# Designing an antibody Fv against an ArnR1-like winged helix-turn-helix protein

The target is an ArnR1-like winged helix-turn-helix domain-containing protein from the TACK group.

Target sequence: MARIKRSRIELYADVLNALRVHHEGCRITKLSYGANMPVDRIKKTVDELISHGLIARRTDDAGIYVLTVRGWDFLEAF

Starting Fv, numbered sequentially along each chain: VH: EVQLVESGGGLVQPGGSLRLSCEASEITISDKLMNWVRQAPGKGLEWVSIILEEDLTKYADSVKGRFTISRDNSKNTMYLQMNSLRAEDTAVYYCARLRGRGALEFWGQGTLVTVSS VL: QSVLTQPPSVSAAPGQKVTISCSGSSSNIGSRGVSWYQQLPGTAPKLLIYDDNKRASGIPDRFSGSKSGTSATLGITGLQTGDEADYYCGTNDYSLRGYVFGGGTKLTVL

A model of the two together, with the target as the first chain:
């Protein structure tokens, strides 16, 4: 049986939930696993999330992603 | 002082359409969680819709597929396009900003939508 | 039936104290910040309390909020006739994936 595709909002929520449990942030490969997305898909999703201000690159290591205050607000409201 | 002003309400027949506006002053809405909340005459408050970004929107089940929330950042104005209106959509419609931890603030004065059958 | 349950009405004399309850579940009050709103007759709602117990700007300290488990309480002391209004609790609900309100409580100041 074919899997039902996740909506864009559901994909965002899955990435943000994966970050929620890692206070120090996550690298792309851990996000790929945690959000159940291939690496090429997760890279595009992360870029979209950054453009919305829902996540950011960590200031001391741009390869690590962290939730922003707006990202937490998204998870609480959506 | 921050102000939100709703407009565009009026009398419409069932199945008709209306577009509501919420114009903001002294707050920039482009990066805020903006909401529509409605209140039928003599009834309680009912959340309708939220927008974070143009593509990041959510709706109450009662309006999903019929209402569309949108924003024009150049006019600092939020909209609610209401299609296929029903008698139960009759209400005063308010806009409000949702701040983190569940606070709806800066409520406008509301605009009345009456759907007569 | 409202997702959040409030008594339909409460009353007390000027100068007295009243409490208004709001009962929810783990998917809303139990995990999310609770807000309280005052709606004077013929007007828009106004935020009184947010994040369970924080007063909005300009709200006097005779208004207070608290939360225990899945229930929240609005307290109003030193009642004035101008406090006569409808009061709503509200919060995010992660199961319904939206914002929810109580059914409202009409406060009468006798």
């Amino acid at each position: 049986m074919a899997r039902i595709k996740r909506s864009r909002i559901e994909l965002y929520a899955d990435v943000l939930n994966a970050l929620r449990v890692h206070h120090e942030g996550c690298r792309i490969t851990k996000l790929s696993y945690g959000a159940n997305m291939p690496v090429d898909r997760i890279k595009k999703t992360v870029d979209e999330l950054i453009s919305h201000g829902l996540i950011a690159r960590r200031t001391d290591d741009a390869g690590i992603y962290v939730l922003t205050v707006r990202g937490w607000d998204f998870l609480e409201a959506f | 002082e921050v102000q939100l002003v709703e407009s565009g309400g009026g009398l419409v027949q069932p199945g008709g359409s209306l577009r509501l506006s919420c114009e903001a002053s002294e707050i920039t809405i482009s990066d805020k969680l903006m909401n529509w909340v409605r209140q039928a005459p003599g009834k309680g408050l009912e959340w309708v819709s939220i927008i974070l970004e143009e593509d990041l929107t959510k709706y109450a089940d009662s309006v999903k597929g019929r209402f569309t929330i949108s924003r024009d950042n150049s006019k600092n104005t939020m909209y609610l396009q209401m299609n296929s209106l029903r008698a139960e959509d009759t209400a005063v419609y308010y806009c409000a900003r949702l701040r983190g931890r569940g606070a709806l603030e800066f409520w406008g004065q509301g605009t009345l939508v009456t759907v007569s059958s | 039936q409202s997702v959040l349950t409030q008594p339909p009405s409460v009353s007390a004399a000027p100068g007295q104290k009243v409490t208004i309850s709001c009962s929810g579940s783990s998917s809303n009050i139990g995990s999310r910040g609770v807000s309280w709103y005052q709606q004077l007759p013929g007007t828009a709602p106004k935020l009184l309390i947010y994040d369970d117990n924080k007063r909005a700007s300009g709200i006097p300290d005779r208004f207070s909020g608290s939360k225990s488990g899945t229930s929240a309480t609005l307290g109003i002391t030193g009642l004035q006739t101008g406090d006569e209004a409808d009061y709503y609790c509200g919060t995010n609900d992660y199961s319904l994936r939206g914002y929810v309100f109580g059914g409202g409580t009409k406060l009468t100041v006798l």

Nothing here is measured: every structure and every effect on binding is a prediction.

## Step 1

Is heavy-chain E53D bad news for binding? No, good news: predicted binding rises, and this becomes the baseline. The shorter acid keeps the salt bridge to target R70 and the packing against target H52, and adds a hydrogen bond to that histidine. The heavy-chain L52 backbone also bonds to target R70. These gains seem to outweigh the lost salt bridge between heavy-chain D55 and target R8.

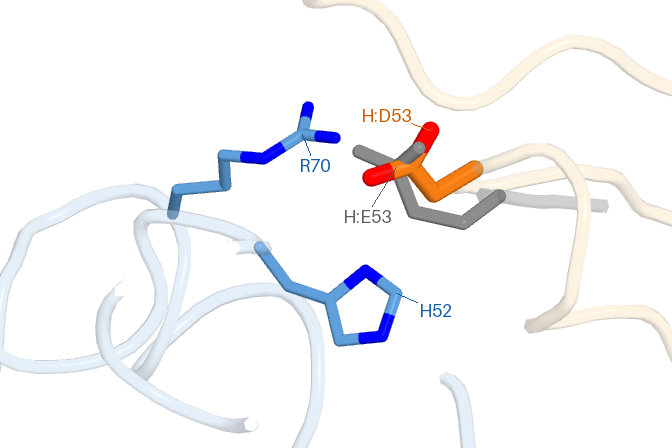
Heavy-chain E53D, with the old side chain gray, the new one orange and target H52 and R70 blue. Here and below, any dashes link polar atoms that lie close in one sampled model; only those that persist from model to model count as bonds in the text.

## Step 2

Suppose we swap in heavy-chain L52K+L56Y. Is that an upgrade? No, it is a large predicted downgrade, with no reliable binding pose. Between them, the leucines cover target Y12, H52, L54, R70, F74 and F78. Lysine may be unwelcome on this largely hydrophobic patch beside an arginine, or tyrosine may be too bulky.

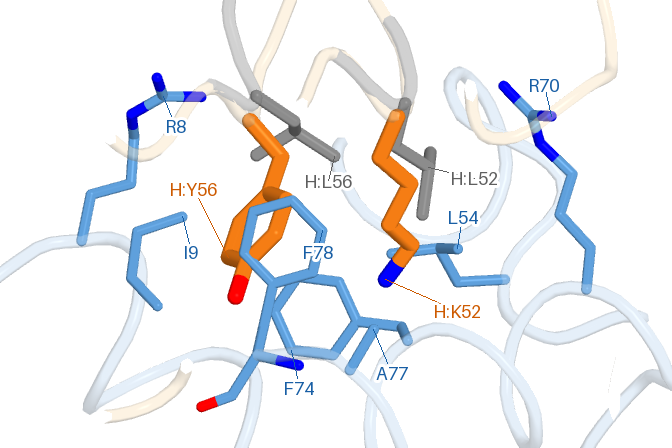
Heavy-chain L52K+L56Y laid onto the baseline pose, near target L54, R70, F74 and F78.

## Step 3

What should we expect from heavy-chain D31N+L33F+I50L+D53N? Probably much weaker binding: the Fv cannot be placed with confidence. The swaps neutralize two acids near target R70 and reshape the side chains resting on target D73 and F78. Lost charge attraction and poor fit are both plausible causes.

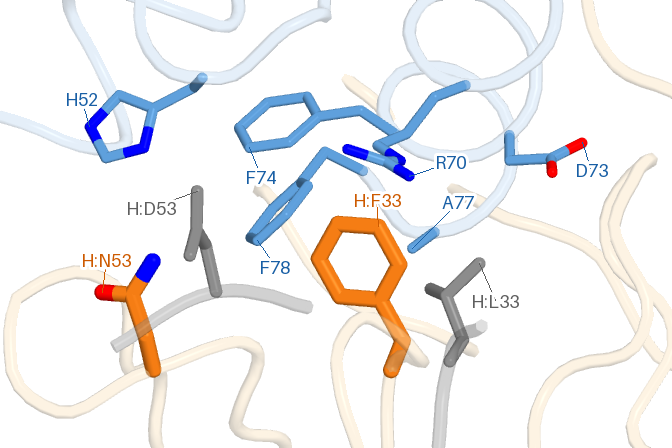
Heavy-chain L33F+D53N near target H52, R70, D73 and F78.

## Step 4

Would ordering heavy-chain I50M+L52Y+K58W with light-chain R32H give us a better binder? No, a far worse one is predicted, and no dependable pose emerges. All three original heavy-chain residues touch target F78, so two new aromatic rings may crowd it. The swaps also remove the light-chain arginine that bonds to the backbone of target E76.

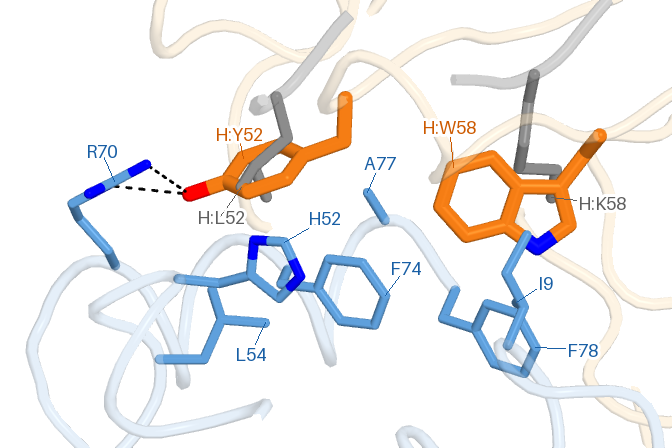
Heavy-chain L52Y+K58W near target I9, R70, F74 and F78.

## Step 5

Does heavy-chain D31G+L33Y+L52T with light-chain R32K hold the target as well as before? No, it is predicted to hold less well, in a shifted pose. The tyrosine meets target F74 and A77 instead of D73, while the threonine retains only F74 from leucine's broad patch. New salt bridges form to target R70 and E10, but heavy-chain D53 lets go of target H52. No single swap can be blamed.

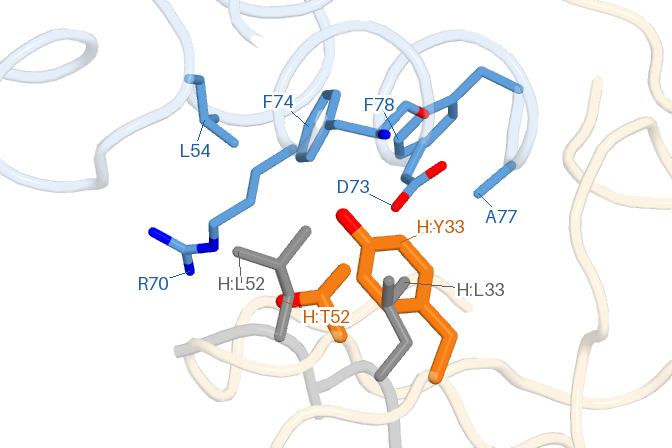
Heavy-chain L33Y+L52T near target R70, D73, F74 and A77.

## Step 6

Would heavy-chain I50W be a gain or a loss? Neither, by prediction, so the baseline stays. Tryptophan lies against target F74 and A77, where isoleucine touches F78, and heavy-chain K32 gains a salt bridge to target D73. However, heavy-chain L52 and K58 also leave target F78, so the changes appear to cancel.

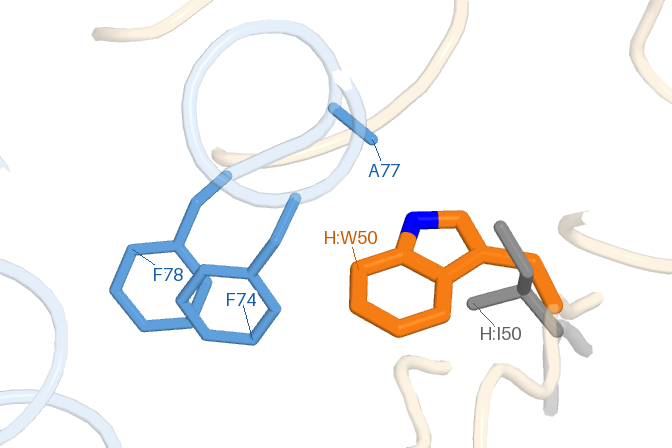
Heavy-chain I50W beside target F74, A77 and F78.

## Step 7

Is heavy-chain K58S with light-chain R32K+L96I bad news? No, predicted binding rises, and all three swaps join the baseline. Serine still reaches target F78. The light-chain lysine bonds to the backbone of both target L75 and E76, whereas arginine bonds only to E76, and the isoleucine makes no lasting contact. Lysine's charged tip plausibly suits these carbonyls near a helix end, though its share is not isolated.

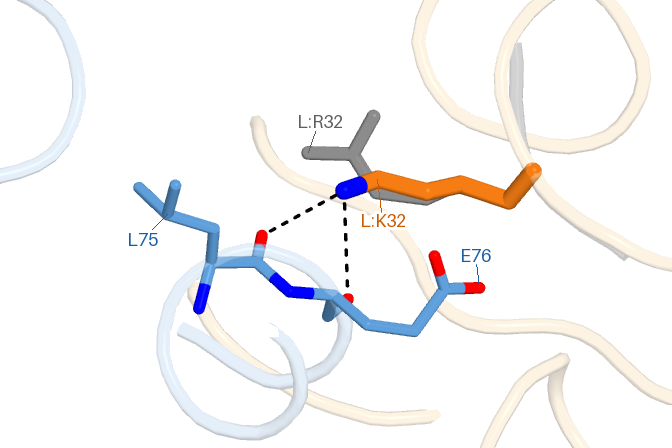
Light-chain R32K beside target L75 and E76.

## Step 8

Suppose we swap in light-chain R97G. Is that an upgrade? No, it is a predicted downgrade. Arginine rests against target I9 and F78 and hydrogen-bonds to the F78 backbone, while glycine only grazes target A77 and F78. The long side chain seems to do two jobs, packing with its stem and bonding with its tip.

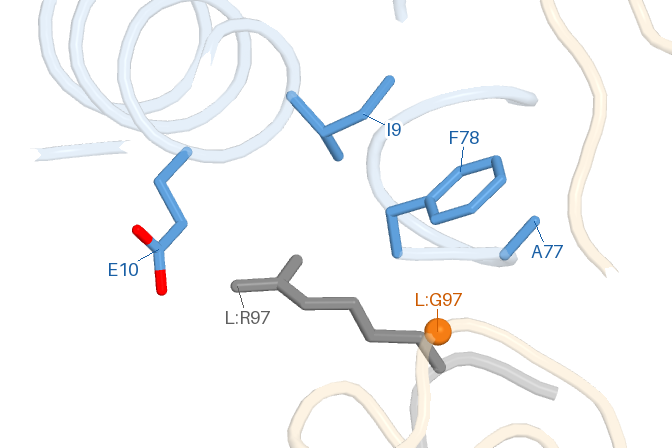
Light-chain R97G near target I9, A77 and F78.

## Step 9

What is the expected outcome of heavy-chain D31G+L33F+L52S with light-chain G33S? Probably greatly diminished binding, without a trustworthy pose. The two leucines normally cover target R70, D73, F74, A77 and F78, while the other two positions hardly reach the target. Disturbed central packing is a reasonable guess, but there are no reliable new contacts to check it against.

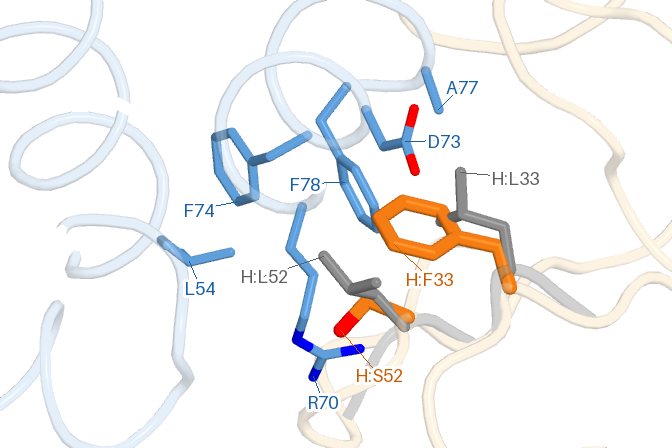
Heavy-chain L33F+L52S laid onto the baseline pose, near target R70, D73, F74 and F78.

## Step 10

Would heavy-chain D53T+R101Y with light-chain R97L give us a better binder? No, a worse one is predicted. Threonine still touches target H52, tyrosine meets E76, and leucine covers I9, E10 and F78. Gone are the salt bridges to target R70 and E76 and the hydrogen bonds to H52 and F78. Packing apparently cannot replace this set of polar contacts.

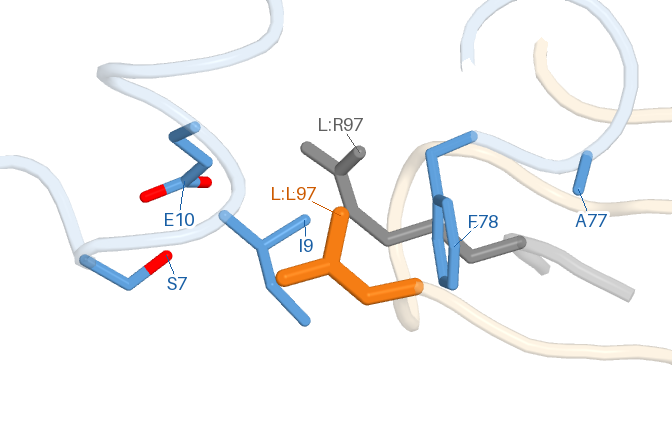
Light-chain R97L near target I9, E10 and F78.

## Step 11

Does heavy-chain D31W+D53S hold on as well as the baseline? No, its modelled grip is weaker. Tryptophan adds packing against target H52 and R70, but serine merely brushes H52, giving up aspartate's hydrogen bond and its salt bridge to R70. Removing two acids beside an arginine probably costs more than the ring returns.

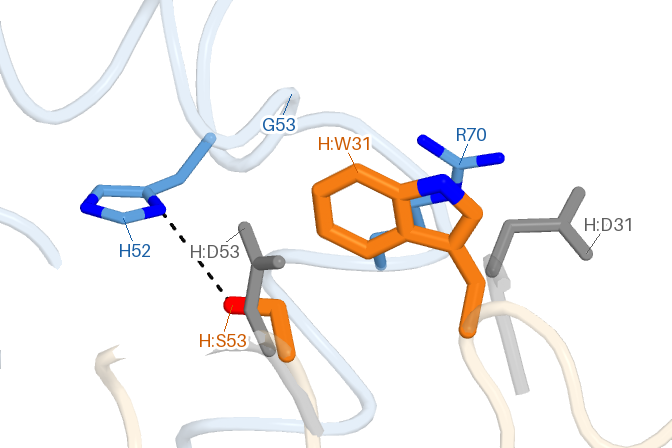
Heavy-chain D31W+D53S beside target H52, G53 and R70.

## Step 12

Would light-chain G98L be a gain or a loss? A large predicted loss. Glycine scarcely reaches target A77 and leucine makes no steady contact, so the contacts do not explain the drop. Perhaps this loop needs glycine's small size or backbone freedom.

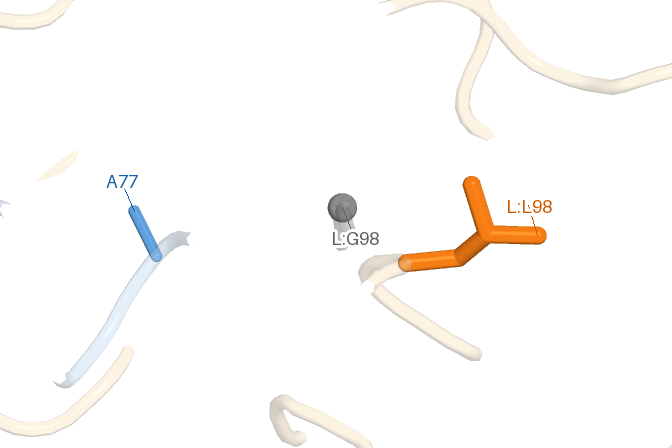
Light-chain G98L near target A77.

## Step 13

Is light-chain G33Y+Y94R bad news for binding? No, good news: computed binding rises, and the pair enters the baseline. Tyrosine only grazes target E76, as glycine does, and arginine gives up a faint contact with target F78. These contacts offer no clear reason for the gain.

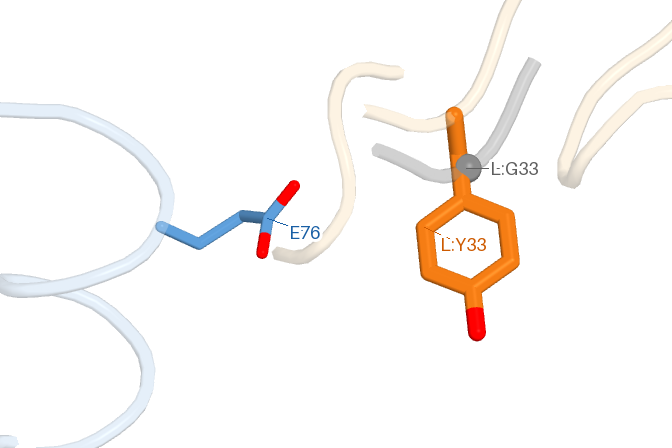
Light-chain G33Y beside target E76.

## Step 14

Suppose we swap in light-chain K32G+N92T+R97S. Is that an upgrade? No, it is a steep predicted downgrade, and the pose moves. Glycine loses contact, threonine meets target F78 instead of E76, and serine turns to target S7 and I9. The hydrogen bonds from lysine and arginine to the target backbone at E76 and F78 vanish, suggesting that they help position the Fv.

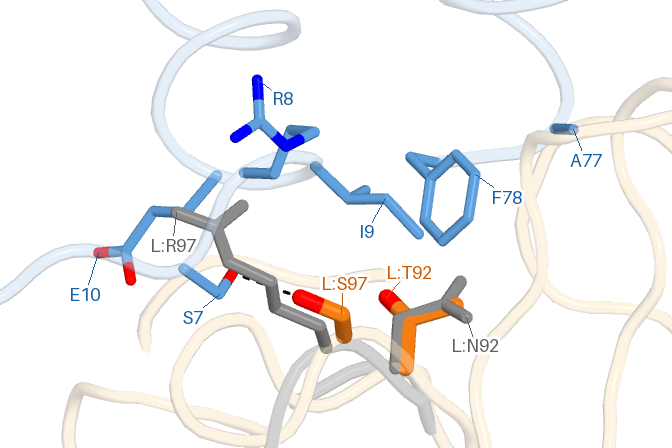
Light-chain N92T+R97S, with the old binder laid onto the new pose, near target S7, I9 and F78.

## Step 15

What should we expect from heavy-chain L33Y+L52S+E54I+A103E? Probably improved binding, and this becomes the baseline. Tyrosine spreads across target D73, A77 and F78 and bonds to the F74 backbone, while serine keeps only F78. Isoleucine settles against target Y12 and H52, heavy-chain D53 leaves that histidine, and the new glutamate makes no steady contact.

The small serine may make room for tyrosine. Yet related pairings lose in steps 5 and 9, so the exact side chains and accompanying swaps probably matter.

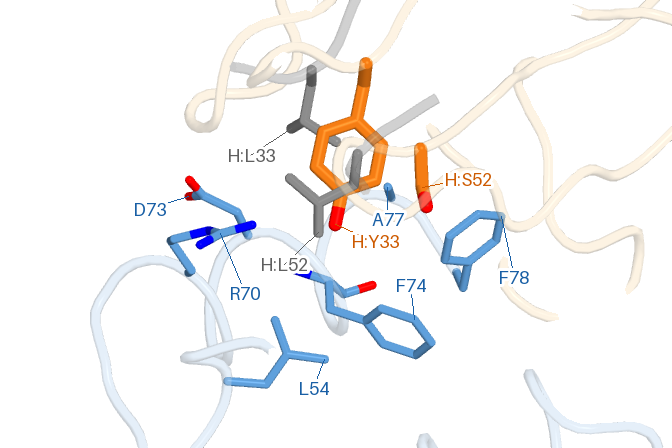
Heavy-chain L33Y+L52S beside target D73, F74, A77 and F78.

## Step 16

Would ordering heavy-chain I50L give us a better binder? No, a worse one is predicted. Both isomers lie against target F78, so the contacts leave the difference unexplained. Leucine's branching may simply fit this space less well.

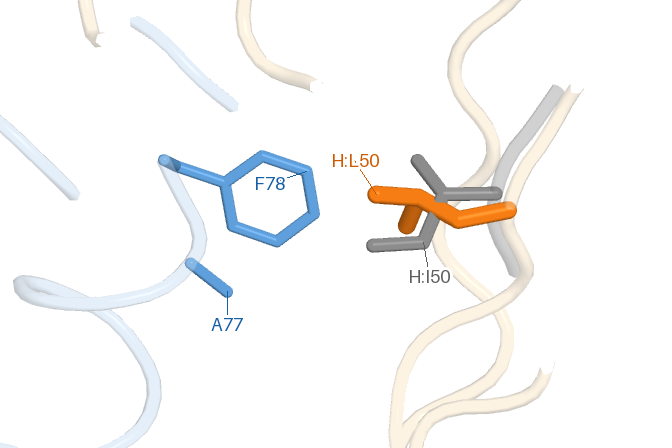
Heavy-chain I50L beside target A77 and F78.

## Step 17

Does heavy-chain Y33R+G102D with light-chain Y33P hold on as well as before? No, its predicted hold is far weaker. Arginine forms a salt bridge with target D73 and still touches A77, but lacks tyrosine's F78 packing and F74 hydrogen bond. Proline, which has no backbone NH, loses the light-chain backbone bond to target E76. Aspartate makes no steady contact and may be repelled by that same glutamate.

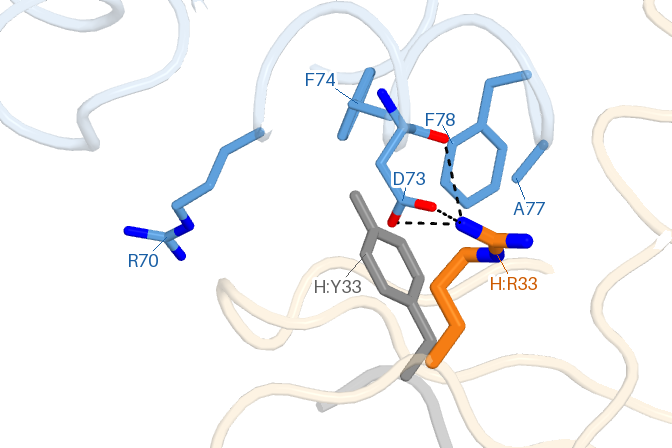
Heavy-chain Y33R near target D73, F74, A77 and F78.

## Step 18

Would heavy-chain D53K+I54V+L56F+L104K be a gain or a loss? A large predicted loss. Heavy-chain K53 puts a positive charge beside target R70 in place of a salt bridge. Valine loses target Y12, phenylalanine keeps leucine's partners, and heavy-chain K104 has no steady contact. Heavy-chain Y33 also loses its bond to target F74. Charge repulsion is a likely contributor, though it is not tested alone.

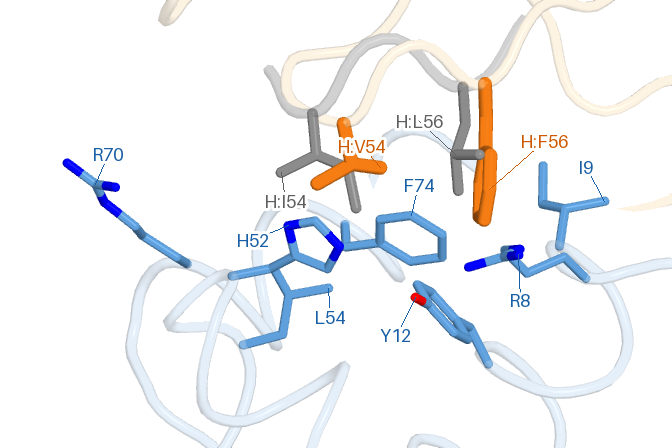
Heavy-chain I54V+L56F near target R8, I9, Y12, H52 and F74.

## What does this target want?

The best design is the baseline from step 15, predicted to bind far better than the start. It carries heavy-chain L33Y+L52S+E53D+E54I+K58S+A103E and light-chain R32K+G33Y+Y94R+L96I.

Final sequence: VH: EVQLVESGGGLVQPGGSLRLSCEASEITISDKYMNWVRQAPGKGLEWVSIISDIDLTSYADSVKGRFTISRDNSKNTMYLQMNSLRAEDTAVYYCARLRGRGELEFWGQGTLVTVSS VL: QSVLTQPPSVSAAPGQKVTISCSGSSSNIGSKYVSWYQQLPGTAPKLLIYDDNKRASGIPDRFSGSKSGTSATLGITGLQTGDEADYYCGTNDRSIRGYVFGGGTKLTVL

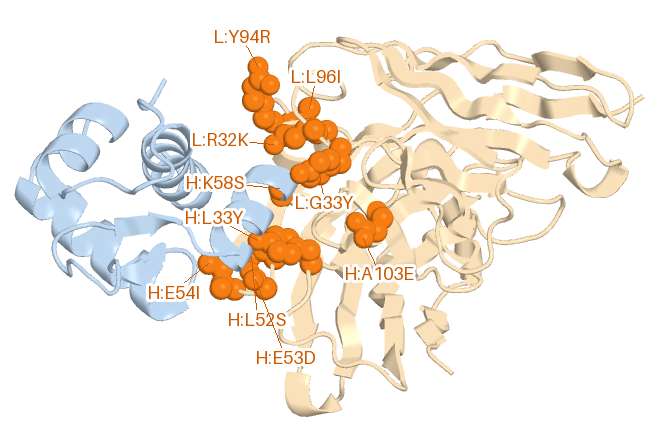
The final complex, with the target pale blue, the binder pale orange and side chains that differ from the start as orange spheres.

The predictions favor close packing around target F74, A77 and F78. In the confidently modelled final interface, heavy-chain Y33 supplies a ring and a hydrogen bond there, alongside hydrophobic heavy-chain I50 and L98 and the small S52. Aliphatic heavy-chain I54 and L56 extend the coverage to target R8, I9, Y12 and H52.

Around that core, they favor polar anchors. Heavy-chain D53 offers a short acid to target R70. Long, basic light-chain K32 and R97, together with N92, bond to the target backbone at L75, E76 and F78, while light-chain Y33 engages target E76.

Single swaps argue against leucine at heavy-chain 50 or light-chain 98, and against glycine at light-chain 97. With less certainty, the combined swaps argue against removing or reversing the charge at heavy-chain 53, crowding target F78 with several large side chains, or giving up the light-chain hydrogen bonds to the target backbone.